The starting design is a nanobody that sits against a bacterial FeoA-like protein, from a family associated with ferrous iron uptake. Residues are numbered sequentially along each chain, without an antibody numbering scheme.

Target: MMALAFGRPGEEFEVAELRGGRGFIRRLSEMGIYPGVKLSIVSNQGFGPIILAINSTRIGIGRGMAMKIIVKPLKTKEEIP

Starting nanobody: QVQLQESGGGSVQAGGSLRLSCVASGSISRIYLMDWYRQAPGKQRELVAGIIDSGSATYGDFVKGRFTISRDNAKNTVYLQMDSLKPEDTAVYYCAALIPAESWLYKDYWGHGTQVTVSS

Co-folded model of the target and the binder:
Amino acid sequence: MMALAFGRPGEEFEVAELRGGRGFIRRLSEMGIYPGVKLSIVSNQGFGPIILAINSTRIGIGRGMAMKIIVKPLKTKEEIP
Amino acid sequence: QVQLQESGGGSVQAGGSLRLSCVASGSISRIYLMDWYRQAPGKQRELVAGIIDSGSATYGDFVKGRFTISRDNAKNTVYLQMDSLKPEDTAVYYCAALIPAESWLYKDYWGHGTQVTVSS
């Protein structure tokens, strides 16, 4: 298990836990982010928000808040040709 | 409420040029990212170019220097200059933007698309 903030572009994850206050959890749930949901990383440049894809849409999450989103890697990886 | 409106699409011959524009309107304090995607019939939507508010731009591999993205932050407008157009560039071009909803949350917005047709 790891924080979302360390995800790399192209990696897929399942949300395991939201380690924030009630307002943080509610807001993420409204955007479709809650335990059990699958997401992927579109962009993580080391600066600015982390951009992720979920349910055919993009969401940007500030890096500090991405530390509070605990995820586990999905085993689905592209094989290297 | 935020609305994105594309313009500048149309038909051109191979080798020609078009300039796309996209204006974001509504209650907008700041736009972090503006980008262009395209989708041809039967194909998946793919990134053409994106530009963040500092001016740093990214391009899809197929662009190969033929397209240039730019933005005017004062007008909440993004442009795509498309040169050396090829028939395979034929697609609907969509404008998209990531706009802060909170200090830590950015929401995704999409335009309705503009048709670009390149004939040989």

The nanobody's CDR3 runs along a target strand, with backbone hydrogen bonds from Tyr106 to the strand's Gly60 and from Trp104 to Gly62 just beyond it. Trp104 also nestles among the target's helical Phe24, Arg27, Leu28 and Met65, while nanobody Glu102 pairs with Arg27 and Leu105 meets Met31. Further along, target Arg58 forms salt bridges with nanobody Asp35 and Asp108 and a hydrogen bond with framework Tyr37. Nanobody Leu98 lies against target Ile51 and Arg58, and Tyr32 and Tyr106 against Pro49.

All structures and binding changes here come from a prediction model's assessment of each interface, not from measurement. Each mutant is built on the baseline, the best design up to that point.

## Tryptophan at 108

We mutate aspartate 108 to tryptophan in CDR3, and predicted affinity drops sharply. The aspartate lies against target Arg58, pairing with its charge and hydrogen bonding to its backbone. The mutant cannot be placed reliably, plausibly because a bulky, neutral indole suits this polar spot poorly.

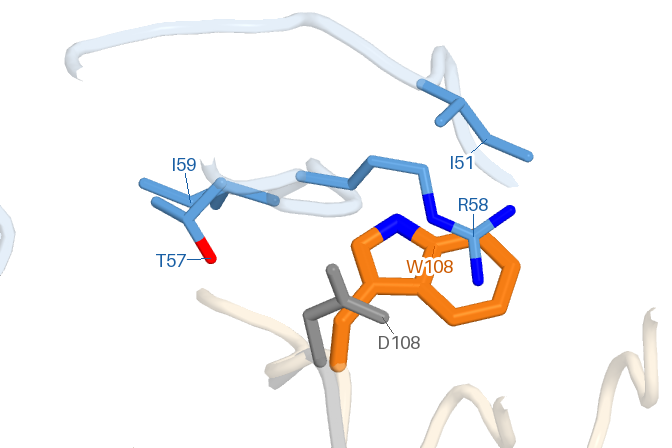
Aspartate 108 to tryptophan, overlaid on the earlier pose near target Thr57 and Arg58, with the old side chain gray, the new one orange and target residues blue. The close-ups each come from a single predicted structure, whose polar contacts are dashed; the text follows the consensus of the predictions, so the two can differ.

## Tryptophan at 32

Next is tyrosine 32 to tryptophan in CDR1, which is predicted to bind more weakly than the baseline. The tyrosine rests on target Pro49, a common ring-on-ring pairing. The larger ring may fit that loop less well, but the mutant's pose is too uncertain to tell.

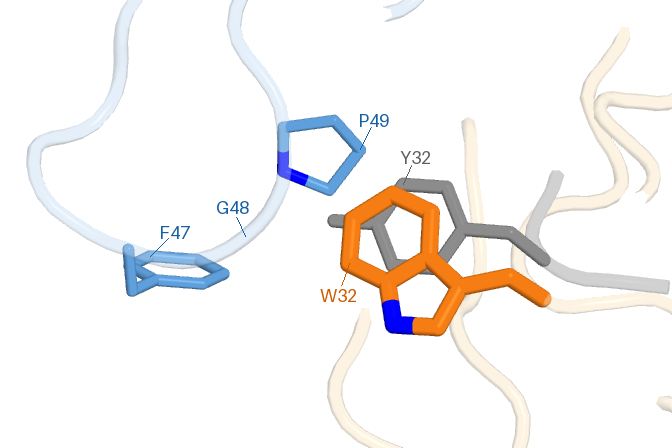
Tyrosine 32 to tryptophan beside target Phe47, Gly48 and Pro49.

## Isoleucine at 102

With glutamate 102 changed to isoleucine in CDR3, predicted binding is enhanced. A salt bridge to target Arg27 gives way to packing against the same residue. Exposed salt bridges often earn little in water, and arginine's aliphatic stem may be the more useful surface here. Ile102 joins the baseline.

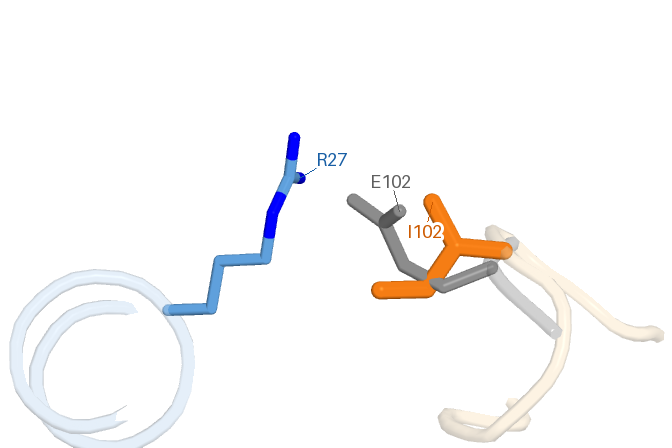
Glutamate 102 to isoleucine beside target Arg27.

## Glutamine at 108

The aspartate 108 to glutamine mutant performs worse than the baseline in the model. Glutamine still lies against target Arg58, but both the salt bridge and the hydrogen bond to its backbone are gone, which probably accounts for the loss.

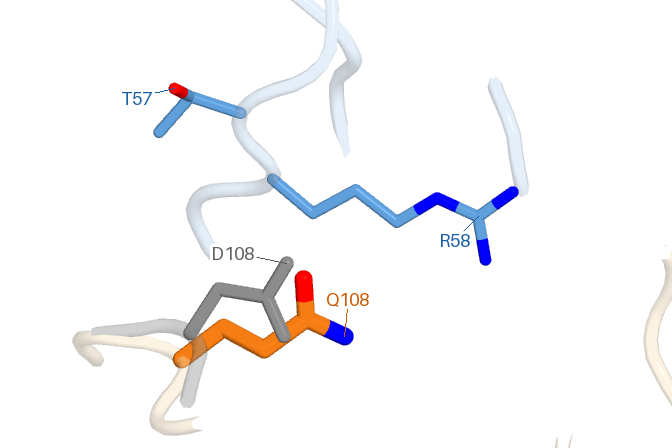
Aspartate 108 to glutamine beside target Thr57 and Arg58.

## Positions 33 and 102

We combine leucine 33 to phenylalanine with isoleucine 102 to leucine, and predicted affinity falls steeply. In the baseline, CDR1's Leu33 only grazes target Ile51 and Arg58, while Ile102 leans on Arg27. Both mutations keep hydrophobic character but alter shape. With no dependable pose, we cannot apportion the blame.

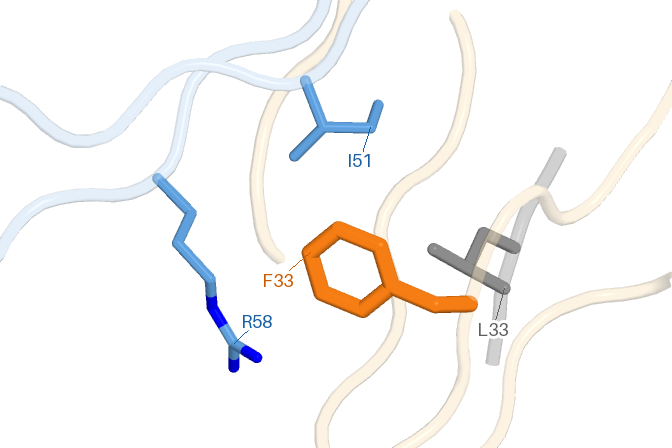
Leucine 33 to phenylalanine near target Ile51 and Arg58.

## Asparagine at 108

Changing aspartate 108 to asparagine gives a nanobody expected to bind about as strongly as the baseline. The side chain leaves target Arg58 and hydrogen bonds to Thr57, while nanobody Leu33 settles against Arg58. These contacts may offset the lost salt bridge, so the charge appears replaceable. We keep aspartate.

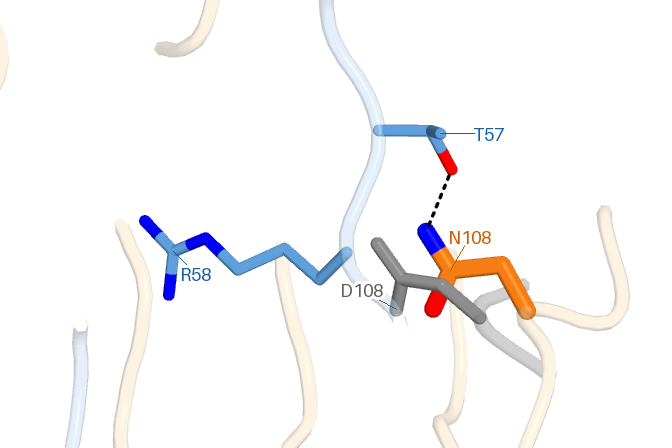
Aspartate 108 to asparagine beside target Thr57 and Arg58.

## Glutamate at 108

With aspartate 108 mutated to glutamate, modelled binding strengthens. Glutamate preserves the salt bridge, packing and hydrogen bond with target Arg58, and nanobody Tyr37 now also lies against that arginine. The extra methylene may let the group settle more comfortably. Length alone seems insufficient, given how glutamine fares. Glu108 is carried forward.

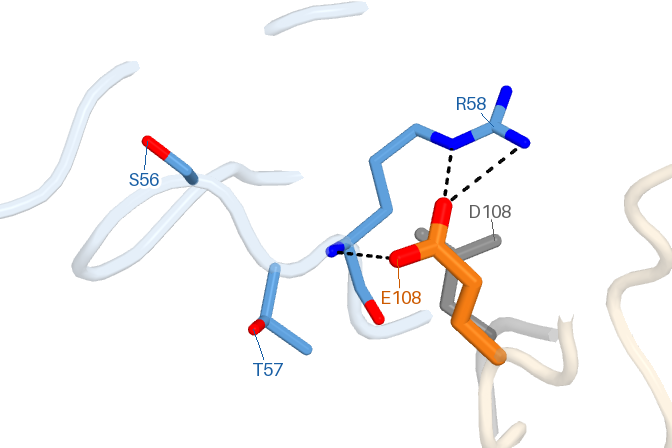
Aspartate 108 to glutamate beside target Ser56, Thr57 and Arg58.

## Positions 29 and 100

The mutant with serine 29 to phenylalanine in CDR1 and proline 100 to leucine in CDR3 is predicted to perform far better than the baseline. Neither position touches the target consistently, before or after, though nanobody Tyr32 gains contact with target Ile51. That hardly explains so large a gain. The loops may be arranged more favorably, but we cannot credit either mutation individually. Both enter the baseline.

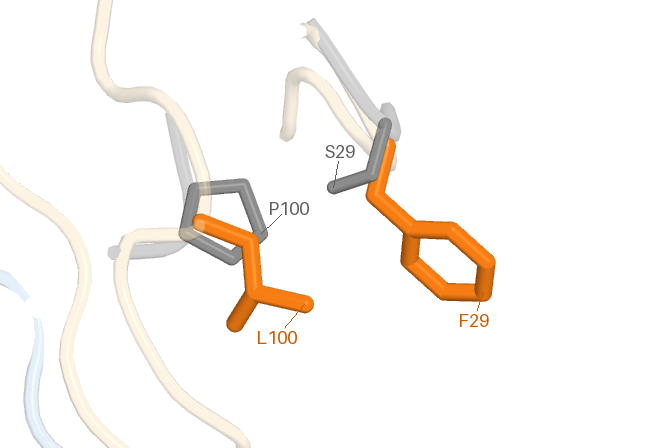
Serine 29 to phenylalanine and proline 100 to leucine, with no target residue near enough to draw.

## Phenylalanine at 33

We now make leucine 33 to phenylalanine alone, and predicted affinity goes down. The ring presses on target Arg58, which leucine only brushes. Nanobody Leu98 also reaches target Ile59, and Glu108 hydrogen bonds to Thr57. These added contacts do not explain the decline, although the ring might crowd the arginine's surroundings.

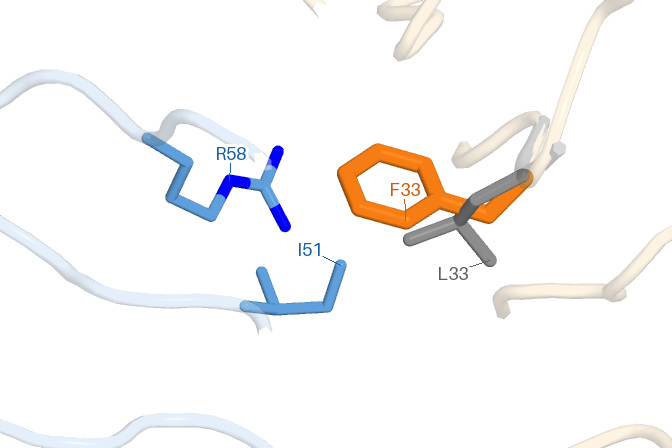
Leucine 33 to phenylalanine beside target Ile51 and Arg58.

## Positions 35 and 108

Pairing aspartate 35 to glutamate in CDR1 with glutamate 108 to glutamine gives weaker predicted binding than the baseline. Glu35 keeps the salt bridge to target Arg58. Gln108 retains the packing and the hydrogen bond to that residue's backbone but loses its salt bridge, and nanobody Leu98 picks up target Ile59. The lost charge fits the earlier glutamine result, though Glu35 may contribute.

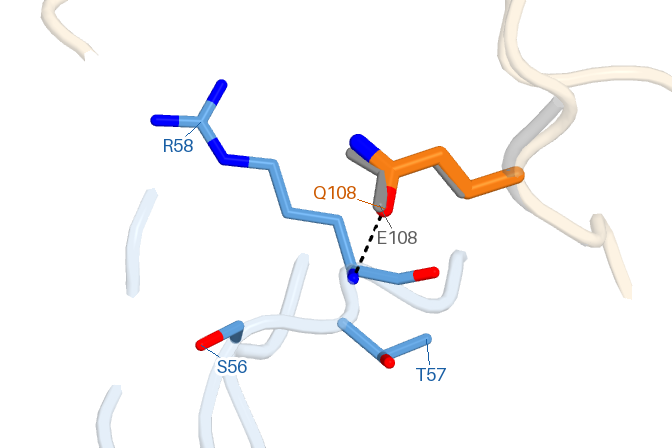
Glutamate 108 to glutamine beside target Ser56, Thr57 and Arg58.

## Position 108 again

With glutamate 108 replaced by tryptophan, predicted binding is greatly reduced. No trustworthy pose emerges, just as when tryptophan replaces aspartate. Losing the carboxylate's hold on target Arg58 is probably only part of the cost, since asparagine is tolerated; bulk is the likely remainder.

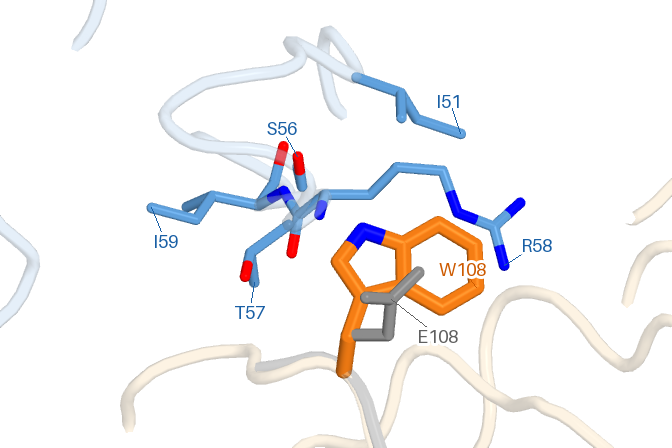
Glutamate 108 to tryptophan, overlaid on the earlier pose near target Ser56, Thr57 and Arg58.

## Positions 33 and 98

The mutant carrying leucine 33 to tyrosine and leucine 98 to glutamine does far worse than the baseline in the prediction. CDR3's Leu98 normally covers target Ile51 and Arg58, with Leu33 at the fringe. A polar amide and a larger ring could both disturb this patch, but the complex is too poorly defined to show how.

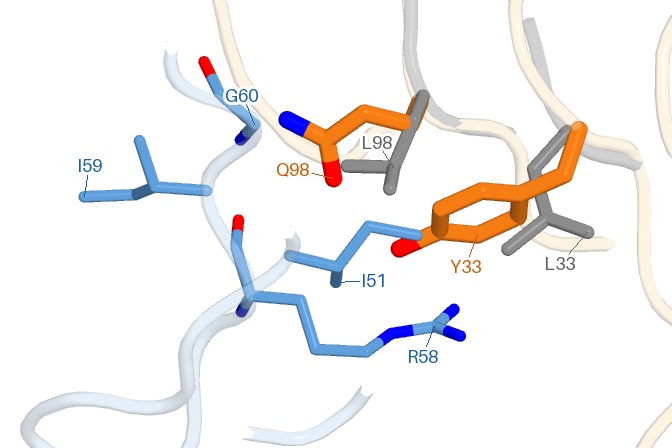
Leucine 33 to tyrosine and leucine 98 to glutamine, overlaid on the earlier pose near target Ile51, Arg58 and Ile59.

## Leucine at 52

We change isoleucine 52 to leucine in CDR2, and predicted affinity stays about level. Either side chain just skims target Gln45, so moving the branch point presumably matters little at this edge. The baseline keeps isoleucine.

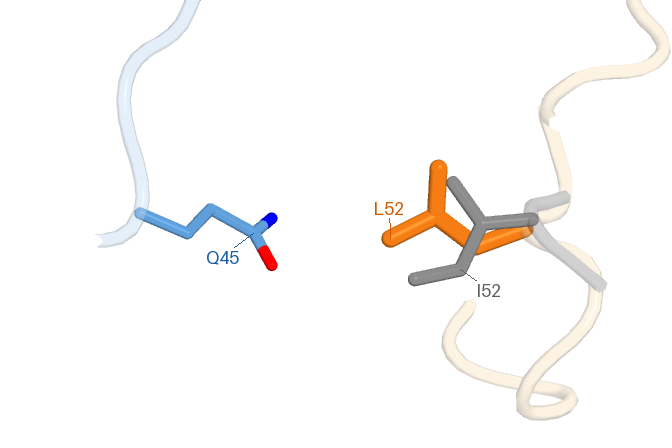
Isoleucine 52 to leucine near target Gln45.

## Positions 35 and 98

Aspartate 35 to glutamate together with leucine 98 to phenylalanine is predicted to bind less strongly than the baseline. Glu35 still pairs with target Arg58, and Phe98 adds Ile59 to leucine's contacts. Nanobody Trp104 and Leu105 gain target Ile61 and Ile59, respectively. However, nanobody Lys107 loses target Met31, and Glu108 loses its hydrogen bond to the Arg58 backbone. CDR3 seems to shift unfavorably, though either mutation could be responsible.

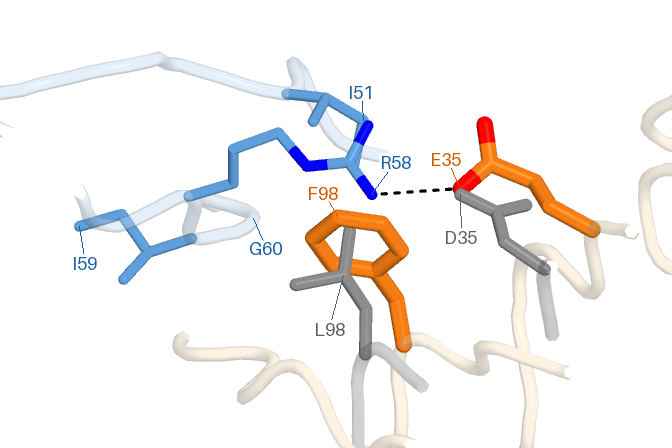
Leucine 98 to phenylalanine and aspartate 35 to glutamate near target Ile51, Arg58 and Ile59.

## Positions 52 and 106

With isoleucine 52 to leucine and tyrosine 106 to glutamine applied, expected binding falls a long way, and the pose becomes unreliable. Since Leu52 alone is neutral, suspicion falls on Gln106. Glutamine could in principle keep the backbone hydrogen bond to target Gly60, so the missing element is probably the ring that covers Pro49 and Gly60.

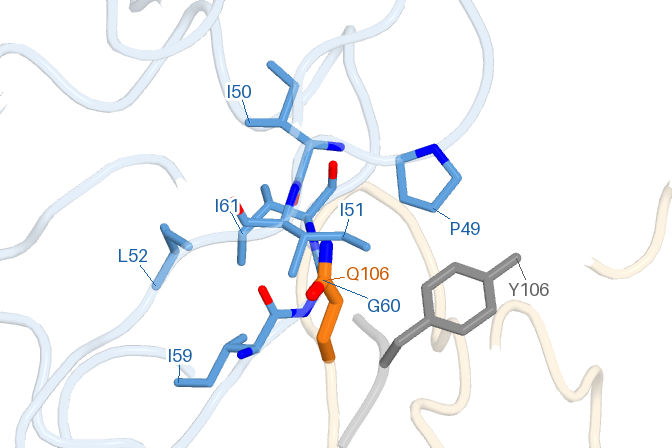
Tyrosine 106 to glutamine, overlaid on the earlier pose near target Pro49, Ile51 and Gly60.

## Tryptophan at 105

The leucine 105 to tryptophan mutant performs much worse than the baseline in the model. This CDR3 leucine tucks against Arg27 and Met31 on a target helix. The mutant finds no convincing placement, which suggests too little room for an indole between helix and strand.

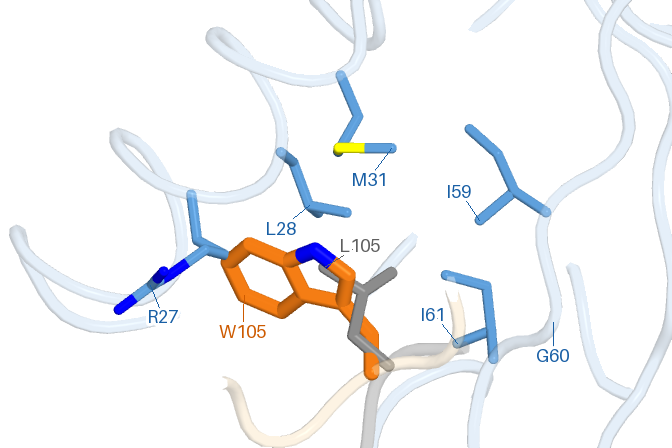
Leucine 105 to tryptophan, overlaid on the earlier pose near target Arg27, Leu28, Met31 and Ile59.

## Arginine at 107

We swap lysine 107 to arginine in CDR3, and predicted affinity is essentially flat. Both residues lie against target Met31, probably through their aliphatic stems, with the type of charged tip mattering little. Lysine stays.

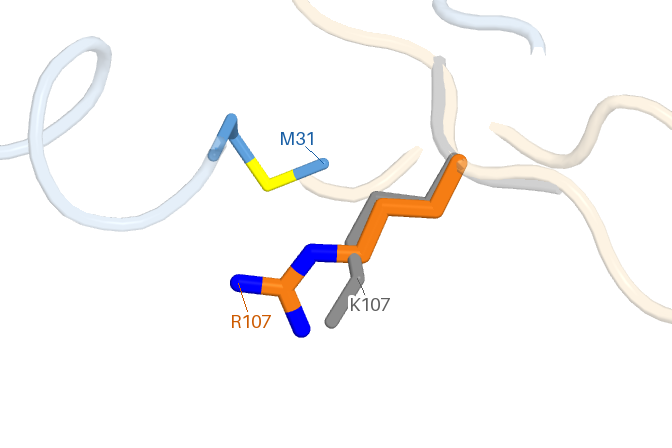
Lysine 107 to arginine beside target Met31.

## Tyrosine at 33

On its own, leucine 33 to tyrosine is predicted to bind more weakly than the baseline. The ring meets target Ile51, nanobody Leu98 trades target Arg58 for Ile59, and Asp35 loses its salt bridge. Glu108 exchanges its hydrogen bond to the Arg58 backbone for one between the two backbones. As with phenylalanine, a ring here seems to disturb the arginine's surroundings. The loss is smaller than with Gln98 included, suggesting that glutamine adds its own penalty.

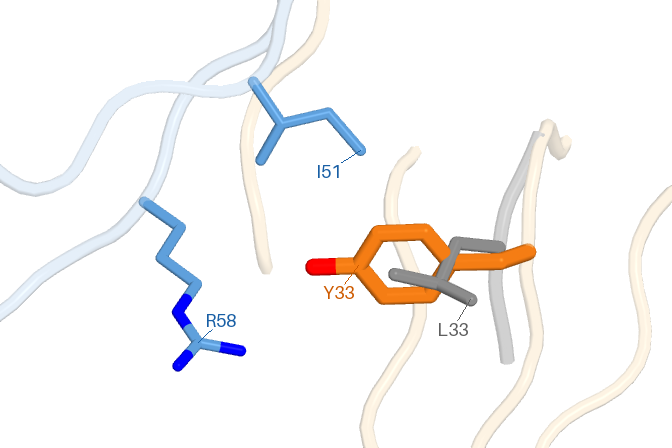
Leucine 33 to tyrosine beside target Ile51 and Arg58.

## The resulting design

The best design carries serine 29 to phenylalanine, proline 100 to leucine, glutamate 102 to isoleucine and aspartate 108 to glutamate. It is predicted to bind far better than the start, with a confidently modelled interface.

Final nanobody: QVQLQESGGGSVQAGGSLRLSCVASGSIFRIYLMDWYRQAPGKQRELVAGIIDSGSATYGDFVKGRFTISRDNAKNTVYLQMDSLKPEDTAVYYCAALILAISWLYKEYWGHGTQVTVSS

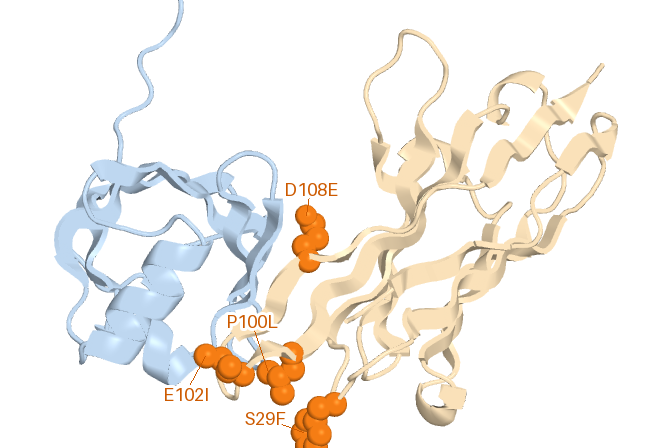
The final complex, with the target pale blue, the nanobody pale orange and side chains that differ from the start as orange spheres.

The predictions favor a CDR3 that hydrogen bonds to the backbone at target Gly60 and Gly62, with well-fitted hydrophobic side chains alongside. On the helical side, that means nanobody Trp104, which is never varied, leucine at 105, and isoleucine over glutamate at 102 against target Arg27. Toward target Pro49 and Ile51, it means tyrosines at 32 and 106 and leucine at 98.

Around target Arg58, the favored nanobody residues are Asp35, Tyr37 and Glu108; at 108, aspartate and asparagine come next, with glutamine behind them. Phe29 and Leu100 are favored as a pair despite making no steady contact, while positions 52 and 107 tolerate the conservative swaps tried.

The predictions argue against tryptophan at 32, 105 or 108, aromatic rings at 33 and, less directly, glutamine at 98 or 106. Extra bulk or extra contacts are no guarantee of a gain on this surface, particularly near target Arg58.